# Nanobody mutants against a Streptomycetaceae agmatinase

A glutamate on one helix of this Streptomycetaceae agmatinase takes hydrogen bonds from both backbone and side-chain atoms of the starting nanobody's CDR2. All structures and binding effects described here are computed, not measured.

Target: MAISVQVRTFTGTTETTCTHPAVAAVCSRAANEKLPLLGLIDPYDDTVFNCSQLRALIPELRALANDSAADEAEAVRGILALTAQVERQPHRYLVFNGD

Starting nanobody: EVQLVESGGGVVQPGGSLRLSCAASGFTFSSYELYWYRQAAGIERELIASIFISGVLIYVDSVKGRFTISRDNSENTMYLQMNSLRAEDTGLYYCASANASIQFVGEDDIQYWGQGTLVTVSS

A model of the two together, with the target as the first chain:
């Protein structure tokens, strides 16, 4: 099961993709911990977060990075870099793309 | 004392290539995530490429396929190979680093910055 994380514009254009191999493990752990936003990620479809949701999403990502394996913590850092990109420009979305 | 020193900037024609280097000292290089940022005149500095300690790479799409980030832990040096350069690539290029233990959220979490090296792409 592979999940990628993307920054997409409102027209659907992808600007950046993170394909870190541990993203799926991060999402699985978020689901097991029943995190309010990250736990909703569908591993088989797209899950879209807008900029305003990032204020709640970022703390969930930080919490997952604590006590995580090194590869999962690295994946979280990749996702956080994309959240920074979504916050820099209007009309951008963070998309978890399931298979 | 921690130092990051960029080199390799210069003036180049569109379609040309440059290789930037970032020589590091004063920290355990292999324990750090490494980044290239660039800043064009009048805009905020932007992250363009990342290389993690595992070797995983992330690029913004505007440079993907044209730029290659790499690191050589034995030489304590990071590189940015820039091919097919365009006028919009003109700017000041910074290397940056943060310990892999830090939860990176953005530019404010960068621990060490280089001074920048200027790349000018002009016809």
């Amino acid at each position: 099961m592979a999940i990628s994380v993307q920054v997409r514009t409102f027209t659907g254009t992808t600007e950046t993709t993170c394909t870190h191999p541990a993203v799926a493990a991060v999402c699985s752990r978020a689901a097991n911990e029943k995190l309010p936003l990250l736990g909703l990620i569908d591993p088989y479809d797209d899950t879209v977060f807008n900029c305003s949701q990032l204020r709640a999403l970022i703390p969930e990502l930080r919490a997952l990075a604590n006590d995580s394996a090194a590869d999962e913590a690295e994946a979280v850092r990749g996702i956080l870099a994309l959240t920074a990109q979504v916050e820099r420009q209007p009309h951008r979305y963070l998309v978890f793309n399931g298979d | 004392e921690v130092q990051l020193v960029e080199s390799g900037g210069g003036v180049v024609q569109p379609g040309g290539s440059l290789r930037l280097s970032c020589a590091a000292s004063g920290f355990t290089f292999s324990s750090y995530e490494l980044y290239w940022y660039r800043q064009a005149a009048g805009i905020e500095r932007e992250l363009i490429a990342s290389i993690f300690i595992s070797g995983v790479l992330i690029y913004v799409d505007s440079v993907k396929g044209r730029f290659t980030i790499s690191r050589d832990n034995s030489e304590n040096t990071m590189y940015l190979q820039m091919n097919s350069l365009r006028a919009e690539d003109t700017g000041l290029y910074y290397c940056a680093s943060a310990n892999a233990s830090i939860q990176f959220v953005g530019e404010d979490d960068i621990q060490y910055w280089g001074q920048g090296t200027l790349v000018t792409v002009s016809s």

Numbering is sequential along each chain, not by an antibody scheme. The glutamate is target Glu74, with Arg77 and Gly78 a turn further on. Nearby, a target strand runs from Glu15 to Thr19 and leads into His20.

1. Ile53→Lys changes a CDR2 residue whose backbone hydrogen-bonds to target Glu74. This edit is predicted to disfavor binding. The mutant has no reliable pose, so its contacts are unknown, but a positive charge near the glutamate is apparently no substitute for the branched hydrophobe.

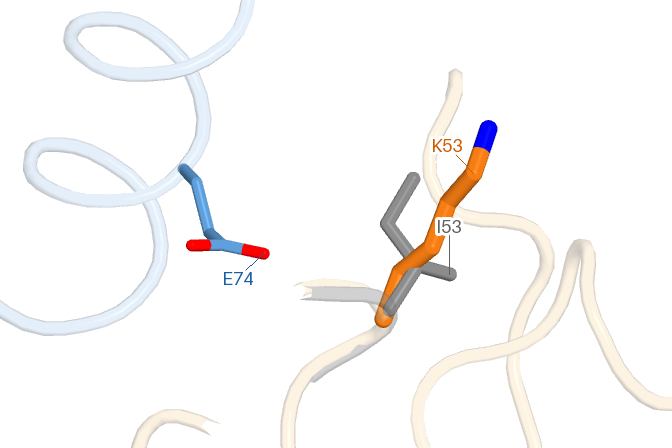
Ile53→Lys beside target Glu74, with the old side chain gray, the new one orange and the target blue. Only one of the repeated predictions is pictured each time, with dashes for its possible hydrogen bonds; the discussion ignores those that don't recur across predictions.

2. Phe52→Tyr adds a hydroxyl to the CDR2 ring that rests against target Glu74 and Gly78. When it is introduced, modelled binding is weakened. The nanobody's placement becomes uncertain. Glycine lets a ring come close to the helix, perhaps too close to leave room for a polar tip.

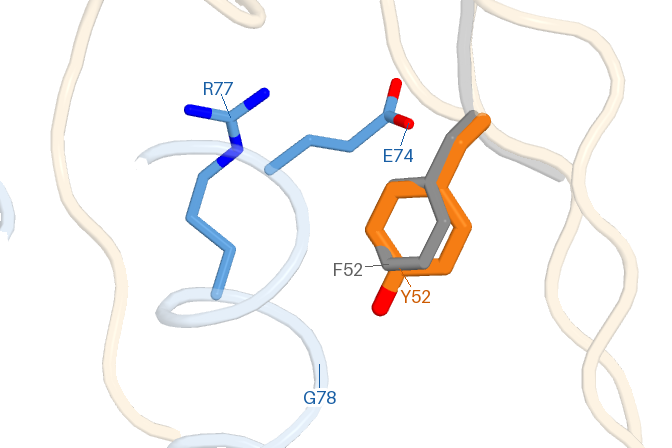
Phe52→Tyr with target Glu74, Arg77 and Gly78.

3. Ser54→Asn replaces a CDR2 serine that bonds to target Glu74 through both backbone and hydroxyl. Carrying it, the computed complex appears far less stable than the running best. No dependable pose emerges. The amide may fail to reproduce the hydroxyl's bond while offering nothing in return.

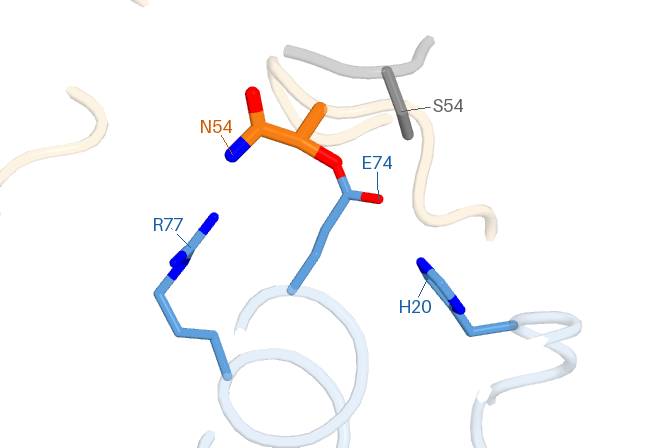
Ser54→Asn with target His20, Glu74 and Arg77.

4. Next is Ile58→Glu, at a CDR2 residue lying against target Cys18. The mutant is a looser predicted binder than the running best. Its docking is unresolved, but a carboxylate would plausibly pay to shed water where isoleucine makes a nonpolar contact.

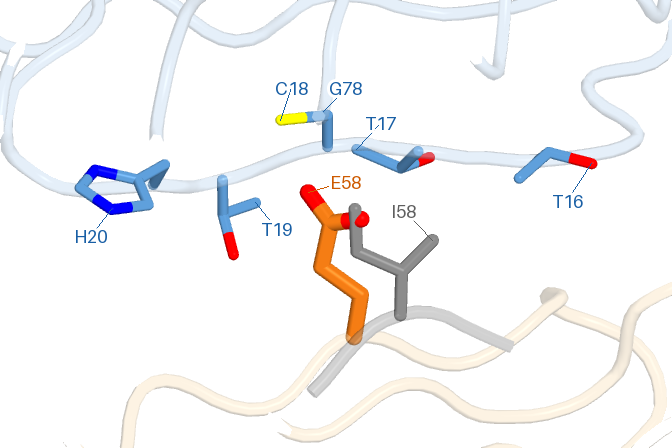
Ile58→Glu with target Thr16 through His20 and Gly78.

5. Ile58→Ala trims the same side chain, the partner of target Cys18, to a methyl. The edit strongly disfavors binding in the model. Again there is no trustworthy pose. Taken with the glutamate result, this suggests that the position needs hydrophobic bulk.

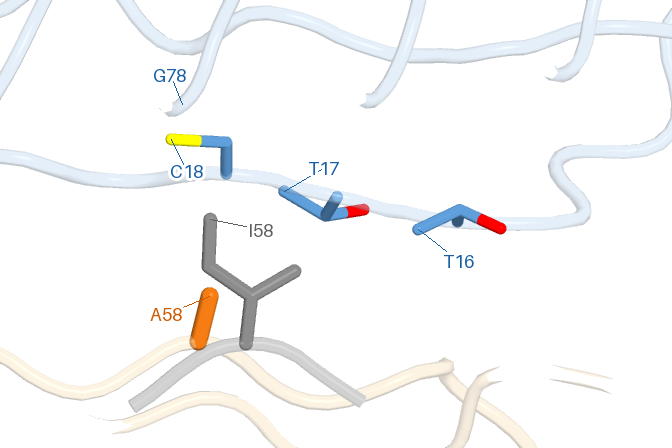
Ile58→Ala with target Thr16, Thr17, Cys18 and Gly78.

6. Ala100→Lys alters a CDR3 residue whose backbone hydrogen-bonds to target Arg77. With it in the running best, predicted binding is weakened. The new contacts cannot be assigned, though repulsion between the lysine and that arginine is a reasonable guess.

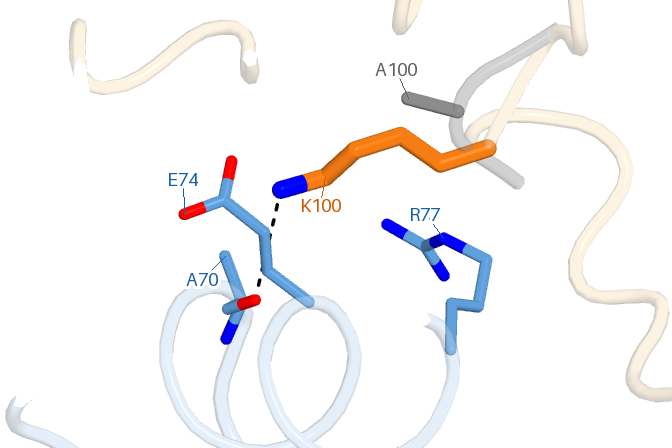
Ala100→Lys with target Ala70, Glu74 and Arg77.

7. Val105→Pro changes a CDR3 residue that only grazes the target's Ile58, Arg62, Leu80 and Ala84. With proline, the modelled complex appears less stable than the running best. The pose is uncertain, and such light contacts hardly explain the loss. Proline may restrict the loop's shape.

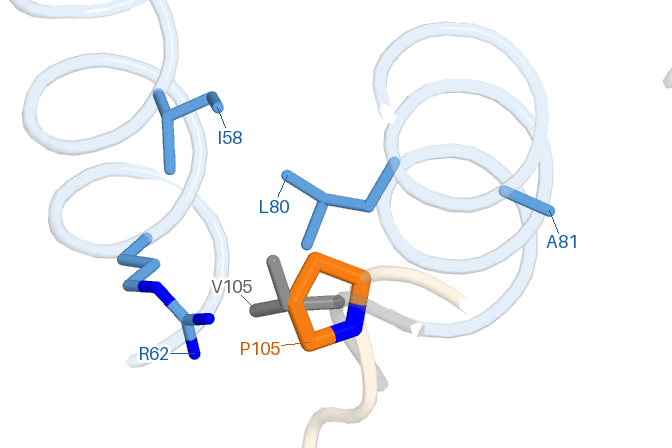
Val105→Pro with the target's Ile58, Arg62, Leu80 and Ala81.

8. Phe52→Lys puts a flexible cation in place of the ring on target Glu74 and Gly78. The result is expected to bind far more loosely than the running best. No convincing pose is found. The nearby negative charge seemingly cannot repay the loss of flat, nonpolar packing.

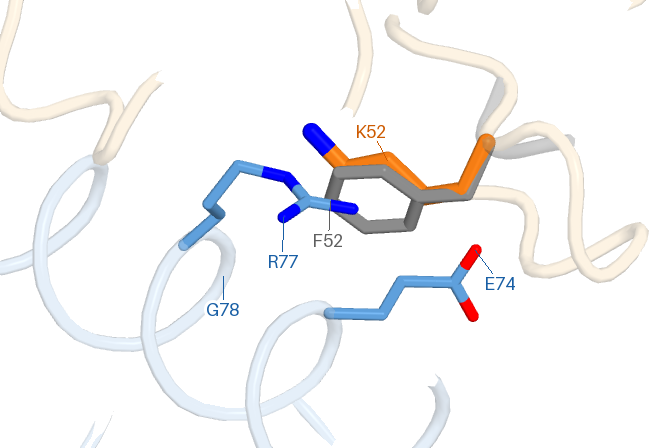
Phe52→Lys, laid onto the earlier design's pose, with target Glu74, Arg77 and Gly78.

9. Gln103→Lys replaces the CDR3 amide that hydrogen-bonds to target Asn66. This edit is computed to disfavor binding. The mutant cannot be placed reliably. Lysine may lose that bond while bringing positive charge toward target Arg62 and Arg77.

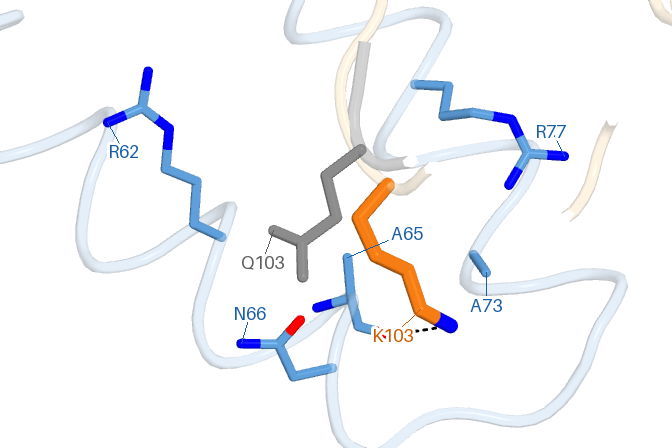
Gln103→Lys with target Arg62, Asn66 and Arg77.

10. Val56→Gly removes a CDR2 side chain that leans on target His20. When it enters the running best, still the starting nanobody, predicted binding is greatly improved, and the edit is kept. Gly56 merely brushes target Thr19, His20 and Pro21, but binder Leu57 and Tyr59 gain backbone-to-backbone hydrogen bonds with target Thr19 and Thr17, respectively. Removing the side chain probably lets CDR2 pair with the target strand, outweighing a lost salt bridge between binder Glu44 and target Arg88.

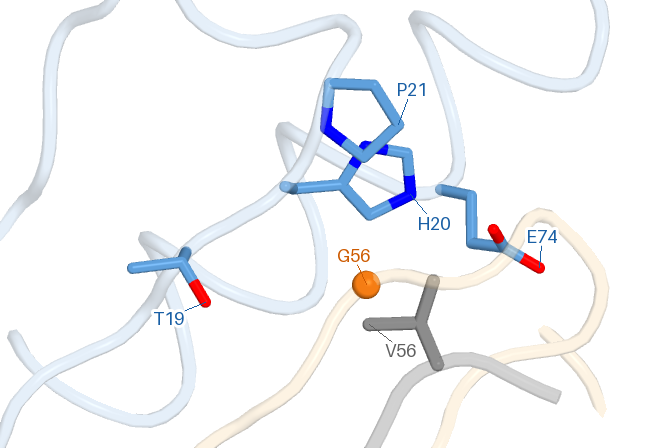
Val56→Gly with target Thr19, His20, Pro21 and Glu74.

11. Phe52→Glu replaces the ring, which now contacts target His20, Glu74, Arg77 and Gly78. Carrying it, the computed complex appears far less stable than the running best. No credible pose remains. The edit presumably both empties a packed site and sets like charges together.

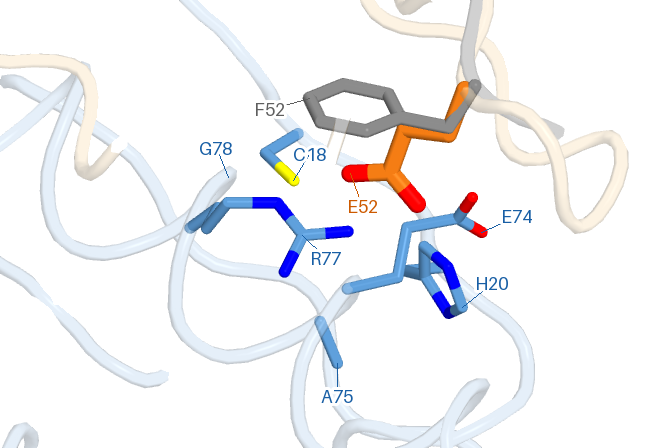
Phe52→Glu, laid onto the earlier design's pose, with target His20, Glu74, Arg77 and Gly78.

12. Asn99→Glu concerns a CDR3 residue with no persistent target contact. The mutant is a tighter predicted binder than the running best and takes its place. Glu99 has no lasting partner on the target either, so the contacts do not explain the gain.

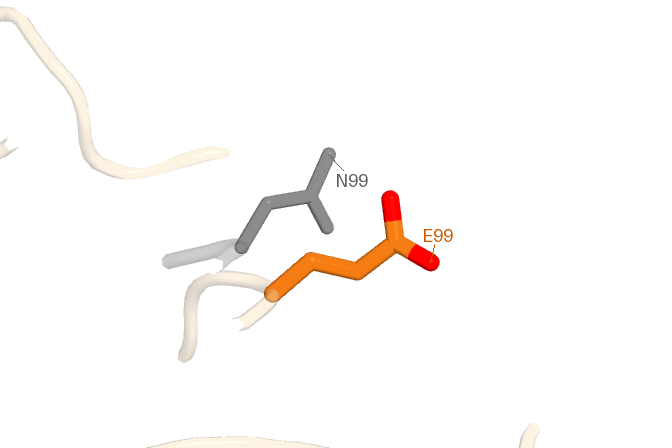
Asn99→Glu, with no target residue close enough to be drawn.

13. Gly56→Val restores the original side chain where glycine skims target Thr19, His20 and Pro21. The edit strongly disfavors predicted binding. Valine meets His20 again, and binder Ala100 and Gln103 gain contacts with target Arg77 and Arg62. However, the strand bonds of binder Leu57 and Tyr59 disappear, as does binder Ile58's packing against target Leu82. Valine seems to prop the two strands apart.

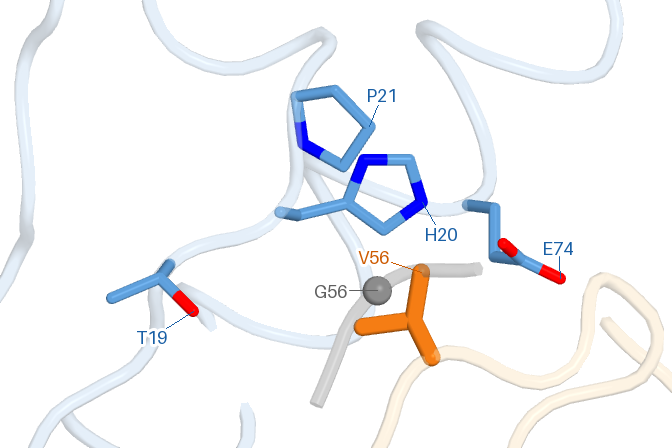
Gly56→Val with target Thr19, His20, Pro21 and Glu74.

14. Leu57→Thr changes a CDR2 residue paired through its backbone with target Thr19. Once it is introduced, modelled binding is weakened. That bond survives, and binder Ser54 even gains a hydrogen bond to target His20, so the contacts leave this loss unexplained.

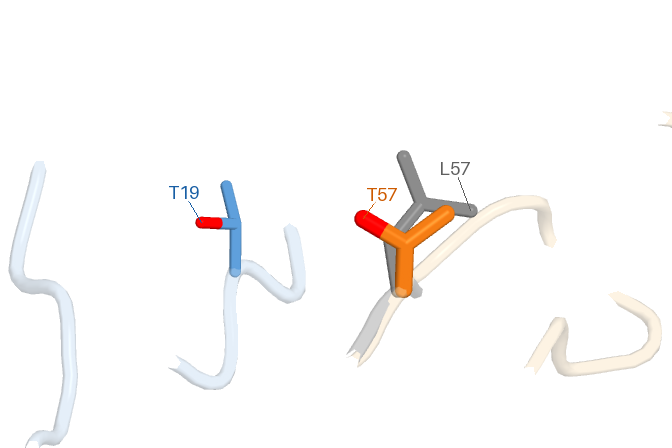
Leu57→Thr with target Thr19.

15. Ser54→Leu exchanges the hydroxyl bonded to target Glu74 for a larger, nonpolar group. Carrying it, the modelled complex appears more stable than the running best, and the edit is retained. Leu54 keeps the backbone bond and settles against target Ala70, Asp71 and Glu74, while the backbone of binder Gly56 gains a bond to Glu74. Hydrophobic packing probably repays the lost hydroxyl as asparagine could not, although asparagine is tested only with Val56 present.

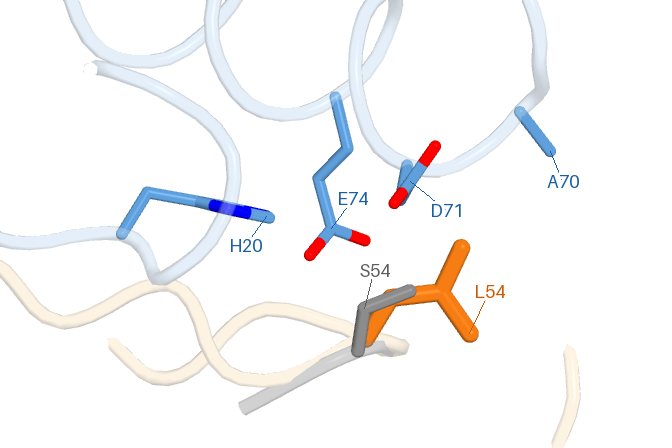
Ser54→Leu with target His20, Ala70, Asp71 and Glu74.

16. Gly56→Ser adds a small side chain where the binder's backbone now bonds to target Glu74. The mutant is predicted to bind far more loosely than the running best. Ser56 keeps that bond and presses on target His20. Binder Lys64 leaves target Thr17, while binder Asp61 bonds to it and Ile102 reaches target Arg62 and Ala65. These changes do not readily explain so large a loss, but alongside valine they suggest that even a small side chain crowds His20.

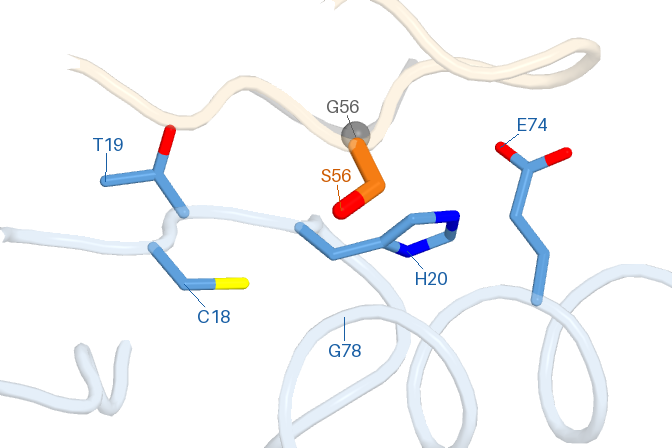
Gly56→Ser with target Cys18, Thr19, His20, Glu74 and Gly78.

17. Ile53→Val takes one carbon from a CDR2 residue that holds target Glu74 by its backbone. The edit has an essentially neutral influence on computed binding, and the running best keeps isoleucine. Val53 makes the same bond. Unlike lysine, another branched hydrophobe probably preserves the loop's shape.

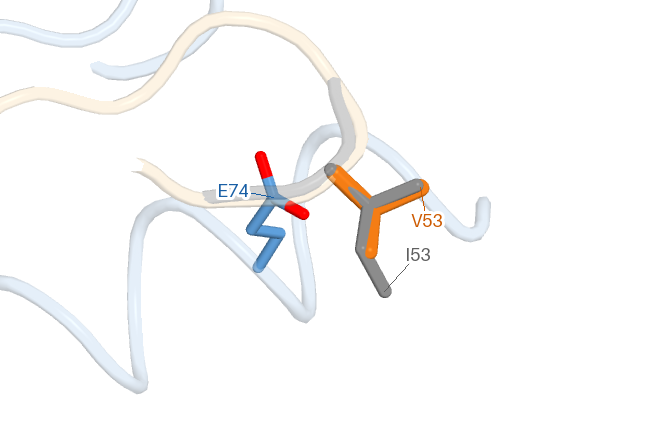
Ile53→Val with target Glu74.

The overall best carries Ser54→Leu/Val56→Gly/Asn99→Glu. Its interface is modelled with confidence, and its predicted binding is far better than the starting nanobody's.

Final nanobody: EVQLVESGGGVVQPGGSLRLSCAASGFTFSSYELYWYRQAAGIERELIASIFILGGLIYVDSVKGRFTISRDNSENTMYLQMNSLRAEDTGLYYCASAEASIQFVGEDDIQYWGQGTLVTVSS

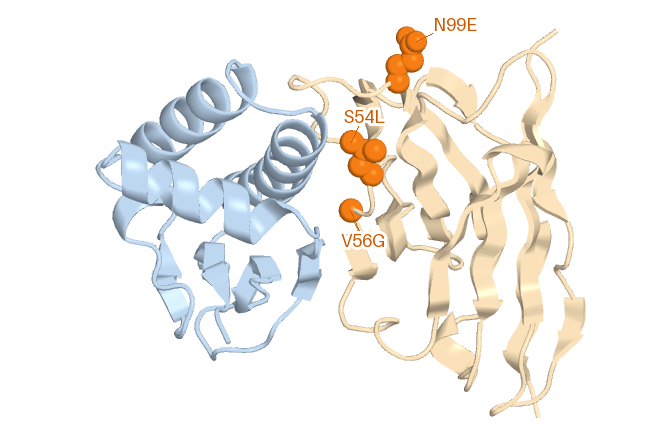
The final complex, with the target pale blue, the binder pale orange and the side chains that differ from the start as orange spheres.

For this target, the predictions favor a binder that works largely through its backbone. Binder residues 53 to 56 cradle target Glu74, while Leu57, Tyr59 and framework Asp61 pair with target Thr19, Thr17 and Glu15. Binder Glu33 adds a salt bridge to target Arg77, and Lys64 rests on target Thr17, though neither is tested by an edit.

Among the binder's side chains, the predictions favor phenylalanine at 52 against the helix, isoleucine or valine at 53, leucine at 54, and a bulky hydrophobe at 58 against target Cys18 and Leu82. They strongly favor glycine at 56, and prefer Leu57 and Glu99 for reasons the contacts do not reveal. They argue against a side chain at 56, polar or charged groups at 52, asparagine at 54, a small or acidic residue at 58, proline at 105, and lysine at 53, 100 or 103.